# A nanobody against the modifier of suppressor tRNAs

A tyrosine at the end of a helix marks this site on the modifier of suppressor tRNAs from Tegunavirus. Acidic residues precede it, and a proline-bearing loop and a strand follow. All structures and binding outcomes here come from computation, and none has been measured.

Target: MFNREDIVSVVLTQDEFEDILYNPSLTIVQKENTLPGFHLTSLYVYDSPESKKVSYSVYREITVDGAHYYKVR

Starting nanobody: EVQLVESGGGLVQPGGSLRLSCTASGMESDSNSFGWYRQAPGNQRELAATIRNPRRIKYADSVKGRFTISRDKNTVYLQMNSLKPEDTAVYYCHLSQLDADGKIEYYWGQGTQVTVSS

A model of the two together, with the target as the first chain:
């Protein structure tokens, strides 16, 4: 078991998040969730166009305190 | 609607130079990635060079030091020096941008042939 309940997150820089967002060679499903004072962009990255399993996901979370970027495997 | 117009490909001797250009119309966002991917026969399309909002430039390892990407507004240039036969490929202009709703869109040019041969 991981210290964080089997979920491992890694802090990303904005550049690292954007490297994934703008990479046309990756198979990505993008989702947006917007609430007052909160905006979450989720990128679900798949191993291939035929894969049904997410390989990893990356997030941009924007709040009143700024933007935070992280990866979850 | 986005359209990409490429120019500058051709036939050149080893050691020669070419300059590619690509002009994008219909760009909607400040946030984008602009540049080139290339595909040689029998290979997958691979990164050659990209530039995002001047602060992030990426090159394939095989072209570092020989290729230089630059951008002027909606036009991107690829200066290719010291060309080698292994640089022979179709070079595709590429634009990744966010639409008005923040969704990523990918656009490709028609491709321009670069051939490096004696």
């Amino acid at each position: 078991m991981f210290n964080r309940e089997d979920i491992v997150s890694v802090v990303l820089t904005q550049d690292e998040f954007e490297d994934i967002l703008y990479n046309p060679s990756l198979t990505i499903v993008q989702k947006e969730n917007t609430l007052p004072g909160f905006h979450l962009t989720s990128l679900y990255v798949y191993d291939s166009p035929e894969s049904k399993k997410v390989s990893y996901s990356v997030y941009r979370e924007i709040t009143v305190d700024g933007a935070h970027y992280y990866k979850v495997r | 609607e986005v359209q990409l117009v490429e120019s500058g490909g051709g036939l050149v001797q080893p050691g020669g130079s070419l300059r590619l250009s690509c002009t994008a119309s219909g760009m909607e966002s400040d946030s984008n990635s602009f540049g080139w991917y290339r595909q040689a026969p029998g290979n997958q399309r691979e990164l050659a060079a990209t530039i995002r909002n001047p602060r992030r430039i990426k090159y394939a390892d095989s072209v570092k030091g020989r290729f230089t990407i630059s951008r002027d507004k909606n036009t991107v240039y690829l200066q290719m020096n010291s060309l080698k036969p292994e640089d022979t490929a179709v070079y595709y202009c590429h634009l990744s941008q966010l639409d008005a709703d923040g969704k990523i869109e990918y656009y490709w040019g028609q491709g321009t042939q670069v051939t490096v041969s004696s």

Numbering runs sequentially along each chain rather than by an antibody scheme. Mutated residues are always the binder's, and their contact partners are the target's.

The starting nanobody is the first lead. Its CDR1 meets the target's Y22, its CDR2 faces the acidic D15, E18 and D19, and its CDR3 reaches from L21 to Q30. Framework residues Y37 and W108 rest on the target's P24.

## L98->K and Y106->D

In CDR3, L98 grazes L21 and Y22, while Y106 packs against N23 and P24 and hydrogen-bonds to the L21 and N23 backbone. With both mutations, the target is predicted to find the binder a looser partner. D106 hardly reaches P24, K98 sits near the target's like-charged R60, and the binder's S96 and I104 lose hydrogen bonds. Lost packing and repulsion may both contribute.

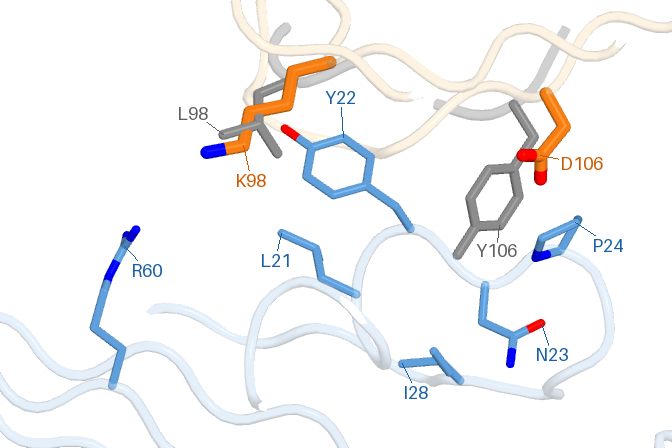
Y106->D and L98->K near the target's Y22, P24 and R60, with old side chains gray, new ones orange and target residues blue. Here and below, any dashes link polar atoms that lie close in one sampled model; the text goes by what most predictions agree on, which may be fewer bonds.

## R52->G and Y106->I

R52 in CDR2 forms salt bridges with D15, E18 and D19 and lies against Y22, and Y106 covers P24. The computed verdict is severe impairment. No reliable pose emerges, plausibly because glycine abandons the charge pairing while isoleucine removes a flat ring.

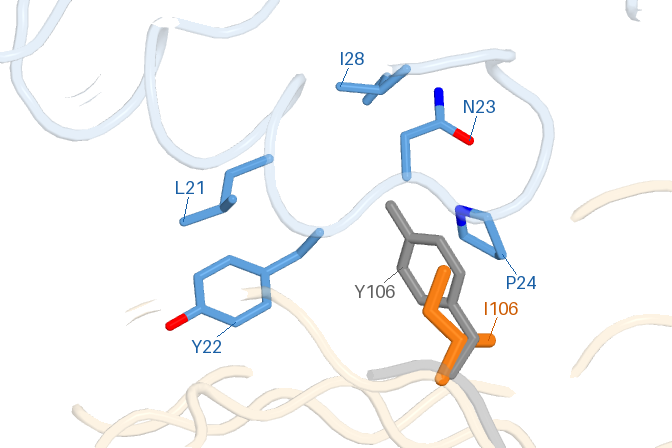
Y106->I laid onto the lead's pose, beside the target's N23 and P24.

## S31->Y and G102->N

S31 in CDR1 has a backbone-mediated hydrogen bond to Y22, and G102 in CDR3 has one to Q30. With these mutations, predicted binding appears essentially unaffected, so the lead stays. Y31 trades the Y22 bond for hydrogen bonds to Q14 and E18, and N102 keeps the Q30 bond. The new contacts may simply offset the old one.

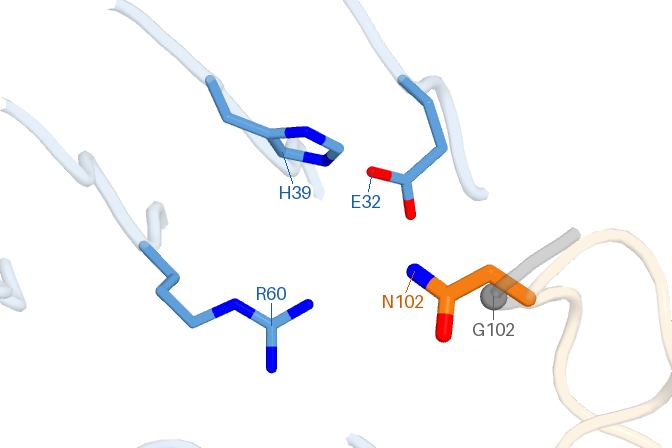
G102->N near the target's E32, H39 and R60.

## S96->T and L98->D

S96 in CDR3 sits against Y22 and hydrogen-bonds to its backbone, and L98 brushes L21 and Y22. Once both are mutated, the binder is expected to grip far more loosely than the current lead. Its placement is uncertain. Threonine's extra methyl could crowd Y22, or aspartate could be ill suited to a greasy surface.

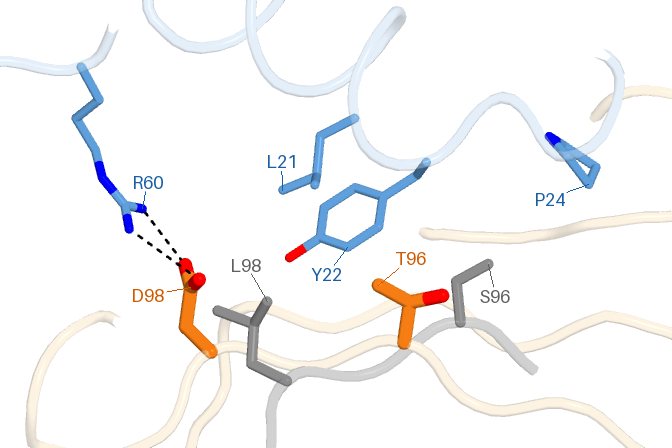
S96->T and L98->D near the target's L21, Y22 and R60.

## S31->H and L98->M

S31 hydrogen-bonds to Y22, and L98 lies at the fringe of L21 and Y22. This mutant is modelled to bind more weakly than the current lead. H31 keeps the bond and M98 makes only glancing contacts, now including R60, so the contacts leave the decline unexplained.

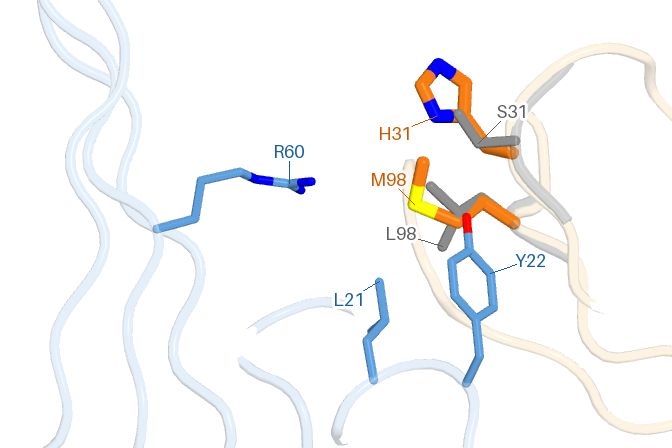
S31->H and L98->M near the target's L21, Y22 and R60.

## S33->V and Y106->H

S33 in CDR1 rests on Y22, and Y106 lies over N23 and P24. Here the prediction is tighter binding, and both mutations pass into a new lead. V33 stays on Y22, while H106 packs against Y22 and P24 and hydrogen-bonds to the N23 backbone.

The pose shifts: the binder's R56 gains Q14 and E18, its R52 releases D15, and its S31 loses the Y22 bond. A smaller ring at 106 may allow a better seating, though neither mutation is tested alone.

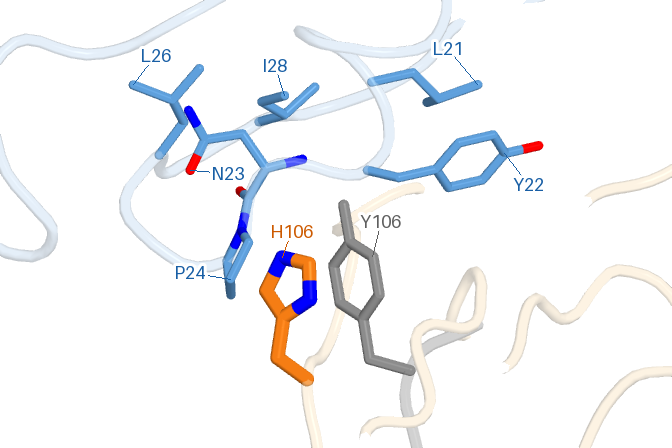
Y106->H beside the target's Y22, N23 and P24.

## R56->Q and H106->W

R56 in CDR2 now forms salt bridges with D15 and E18, and H106 nestles against Y22 and P24. The target is predicted to find this mutant a much looser partner. No convincing complex forms in the model. Glutamine gives up the charge, and tryptophan may be too large for the space.

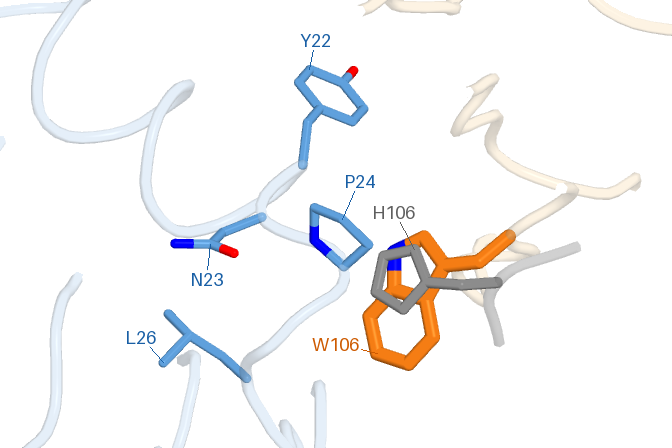
H106->W beside the target's Y22, N23 and P24.

## R56->P and L98->Y

R56 pairs with the acidic helix, and L98, in the shifted pose, packs against Q30. The predicted verdict is a large impairment, with the binding mode unresolved. Proline removes the charge and could distort CDR2, which obscures any effect of the tyrosine.

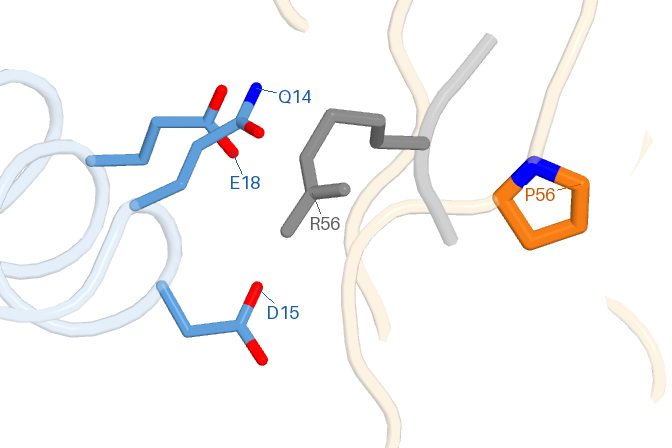
R56->P laid onto the lead's pose, facing the target's Q14, D15 and E18.

## L98->T and G102->M

L98 leans on Q30, and G102 bonds to that residue backbone to backbone. In the model, binding appears greatly diminished. The pose moves, T98 leaves Q30, and M102 reaches H39 while keeping a bond to Q30. The binder's R52 loses its packing on E18 and Y22 and its D19 salt bridge, which probably outweighs the packing gained elsewhere.

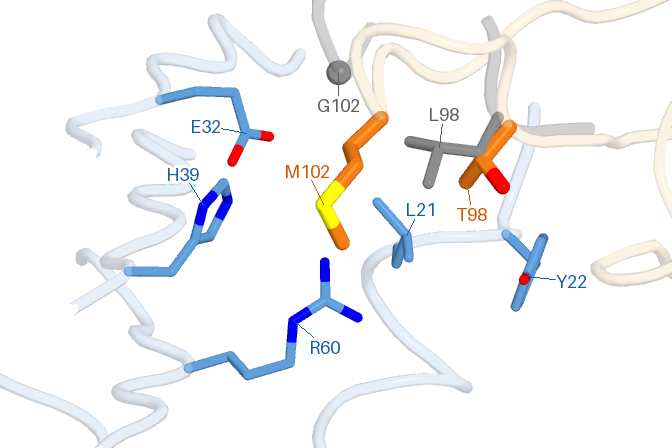
G102->M and L98->T near the target's Y22, H39 and R60, with the old binder laid onto the new pose.

## R56->P and G102->R

R56 bridges to D15 and E18, and G102 pairs with the Q30 backbone. With both replaced, the predicted grip is far looser than the current lead's, and no pose is trustworthy. Proline at 56 is a suspect again, although arginine at 102 may also fit poorly.

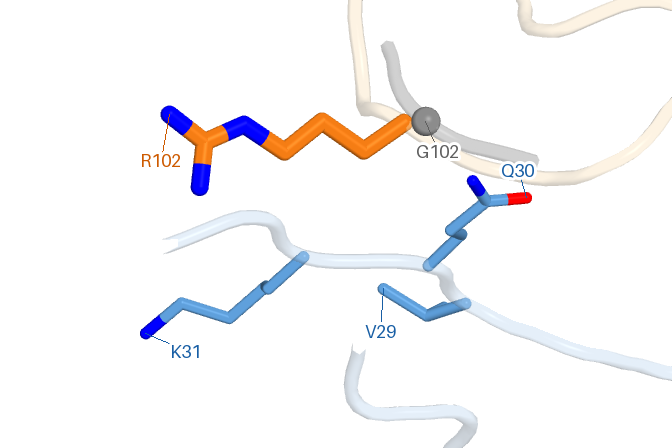
G102->R beside the target's V29, Q30 and K31.

## D101->N and I104->L

In CDR3, D101 skims V29, while I104 packs against L21 and I28 and pairs with the I28 backbone. This mutant is computed to bind far more weakly than the current lead. The model cannot place it with confidence. Isoleucine's branching near the backbone favors an extended strand, so leucine may weaken the pairing, though the lost charge at 101 could also matter.

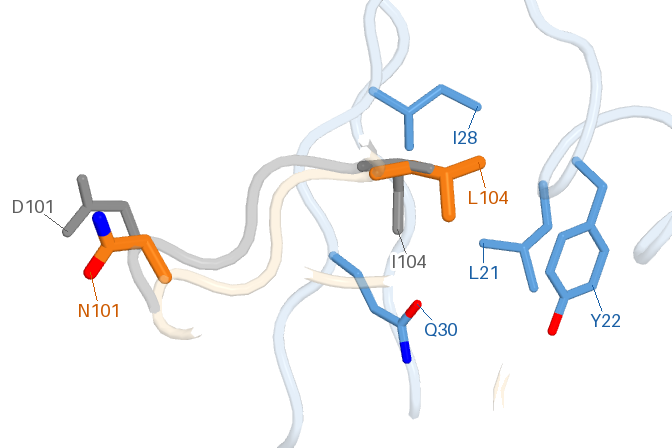
I104->L and D101->N near the target's L21, I28 and Q30.

## K58->R and I104->V

K58 in CDR2 forms a salt bridge with D19, and I104 spans L21 and I28. Much looser binding is predicted. R58 keeps D19 and adds D15, but the binder's R52 loses its own D19 bridge. V104 holds I28 yet no longer packs on L21. Competition between arginines and reduced hydrophobic contact are both possible causes.

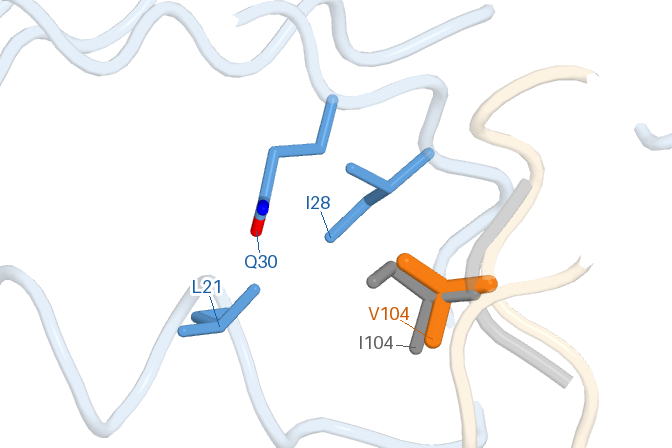
I104->V beside the target's L21, I28 and Q30.

## N32->Q and V33->A

In CDR1, N32 has no consistent target contact, and V33 sits on Y22. The target is predicted to find this mutant a tighter partner, and it becomes the current lead with both mutations. Q32 hydrogen-bonds to Q30, and A33 still packs on Y22.

Glutamine's extra methylene probably supplies the reach, and alanine may allow a closer approach. The gain comes even though the binder's R52 gives up its D19 bridge and E18 packing, and its R56 leaves Q14.

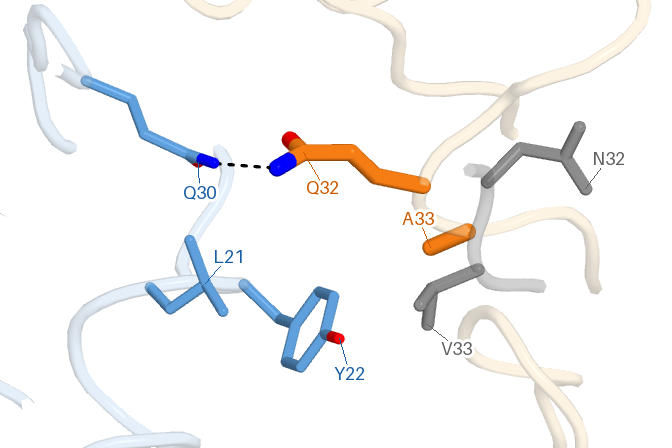
N32->Q and V33->A near the target's L21, Y22 and Q30.

## A33->V and K103->I

A33 rests on Y22, and K103 in CDR3 lightly touches T27, I28 and V29. The computed verdict is marked impairment. V33 still packs on Y22, I103 only grazes the strand, and the binder's R52 and K58 regain bridges to D19. The contacts offer no clear cause, and since valine served in an earlier lead, any penalty from it may depend on its neighbors.

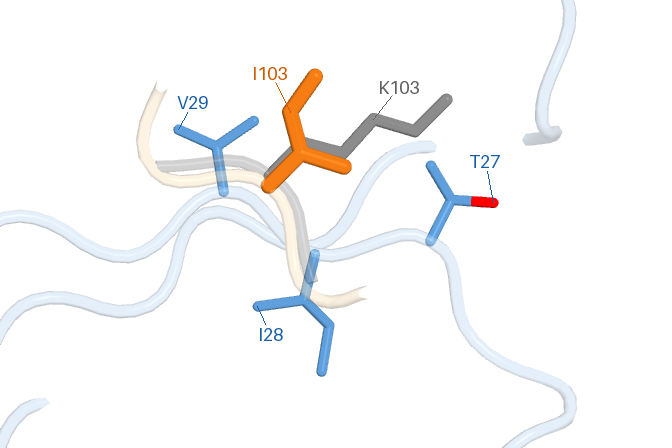
K103->I beside the target's T27, I28 and V29.

## R52->Y and K103->I

R52 now bridges to E18 and packs on Y22, while K103 lies loosely along the strand. With these mutations, predicted binding appears diminished. Y52 packs against E18 and Y22 but cannot form the salt bridge, a likely cost. The drop is smaller than when K103->I accompanies A33->V, hinting that valine contributes there.

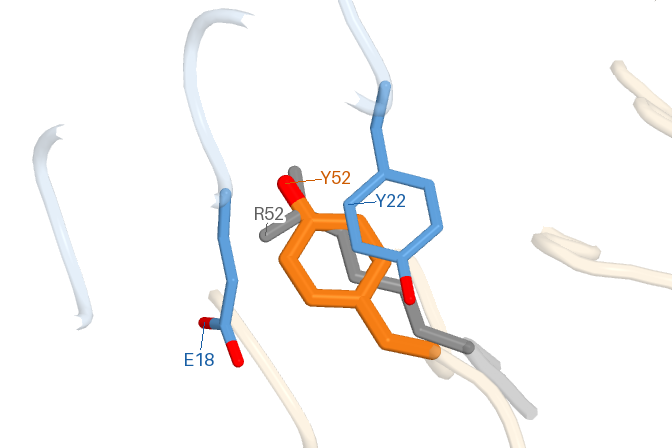
R52->Y beside the target's E18 and Y22.

## Q32->S and R52->Y

Q32 hydrogen-bonds to Q30, and R52 engages E18 and Y22. Once they are changed, the binder is expected to grip more loosely than the current lead. S32 falls short of Q30, and Y52 again offers packing without charge. A restored bridge from the binder's K58 to D19 apparently cannot compensate.

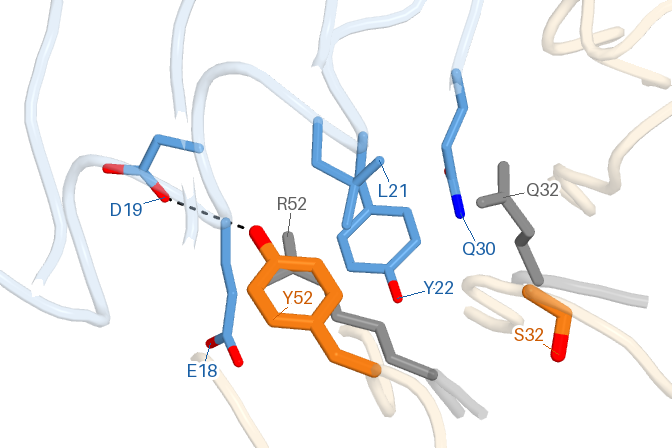
R52->Y and Q32->S near the target's E18, Y22 and Q30.

## R52->M and N53->M

R52 holds E18 and Y22, and its CDR2 neighbor N53 just brushes Y22. This mutant is modelled to bind more weakly than the current lead. M52 packs on both of arginine's partners, and M53 remains peripheral. As with tyrosine, packing at 52 seems a poor substitute for positive charge.

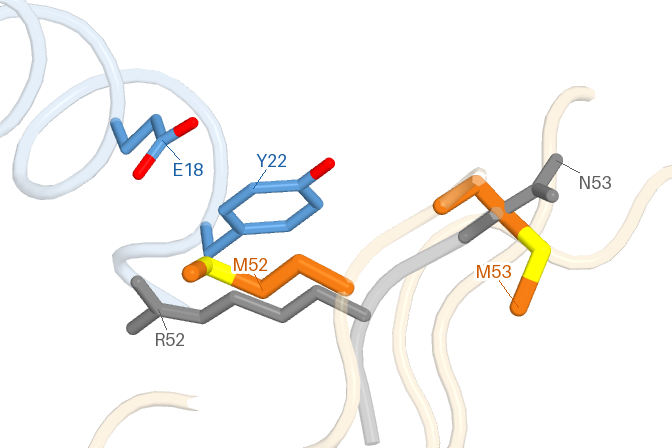
R52->M and N53->M beside the target's E18 and Y22.

## R56->A and I104->F

R56 forms a salt bridge with E18, and I104 both packs on I28 and pairs with its backbone. The prediction is looser binding. F104 keeps the pairing and spreads onto L21 and Q30, but A56 loses touch with the target, and the binder's R52 also releases E18. Losing both bridges probably outweighs any benefit from the ring.

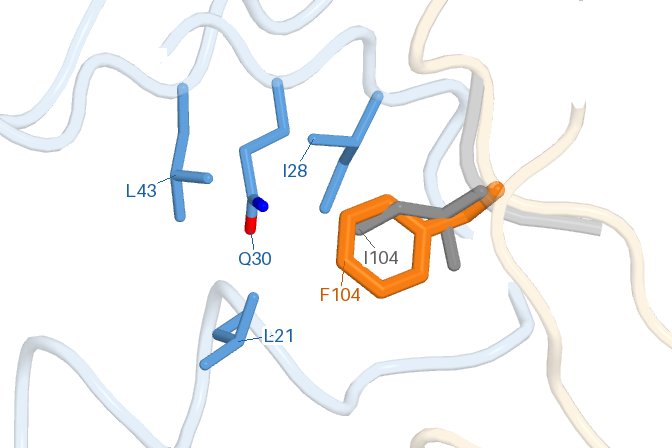
I104->F among the target's L21, I28, Q30 and L43.

## R56->K and H106->S

R56 pairs with E18, and H106 lies on P24. The target is predicted to find this mutant a far looser partner. K56 only grazes D15 and D19, and S106 scarcely meets P24. The pose shifts, giving the binder's R52 more helix contacts but breaking the backbone bonds from G102 and I104 to the target's strand. Keeping the charge at 56 is not enough here, perhaps because the ring at 106 helps position CDR3.

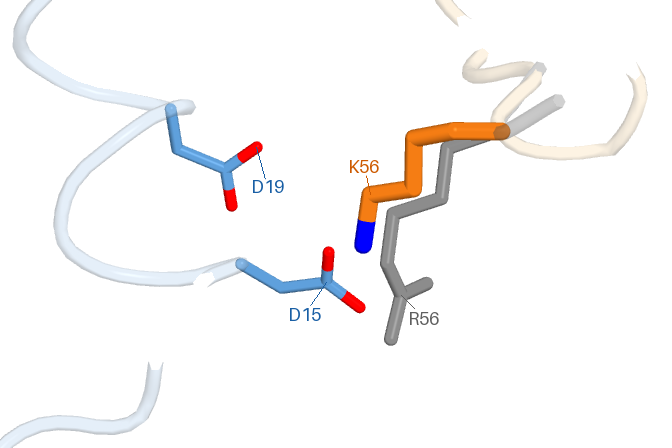
R56->K near the target's D15 and D19, with the old binder laid onto the new pose.

## The resulting design

The best design carries N32->Q, S33->A and Y106->H relative to the start. It is predicted to bind far better than the starting nanobody, and its interface is modelled with confidence.

Final nanobody: EVQLVESGGGLVQPGGSLRLSCTASGMESDSQAFGWYRQAPGNQRELAATIRNPRRIKYADSVKGRFTISRDKNTVYLQMNSLKPEDTAVYYCHLSQLDADGKIEHYWGQGTQVTVSS

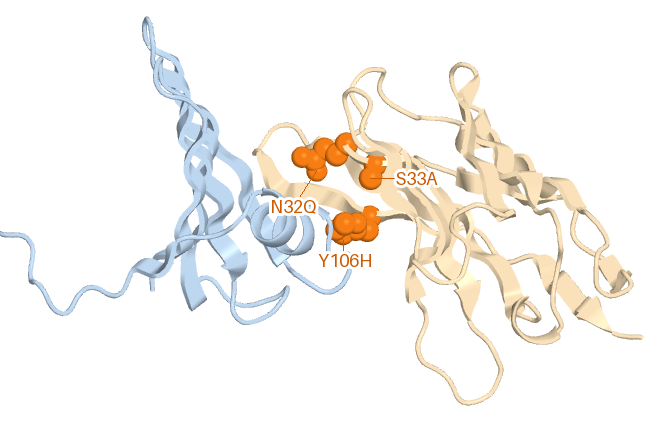
The final complex, with the target pale blue, the binder pale orange and side chains that differ from the start as orange spheres.

## What this target wants

The predictions favor arginines at binder positions 52 and 56, both paired with the target's E18, with R52 also lying on Y22. They favor a small alanine at 33 against Y22, and a glutamine at 32 long enough to reach Q30. Over the target's P24, they favor a compact histidine ring at 106, alongside the framework's Y37 and W108. Along the target's strand, they favor keeping the binder's L98 against Q30, with G102 and I104 pairing backbone to backbone with Q30 and I28.

The same predictions argue against replacing either arginine, swapping I104 even for close relatives, or putting a ringless or oversized side chain at 106. Extra salt bridges to the target's D19 do not rescue a mutant and are not worth pursuing at the expense of these contacts. Because every mutant changes two positions, each single-residue preference remains an inference.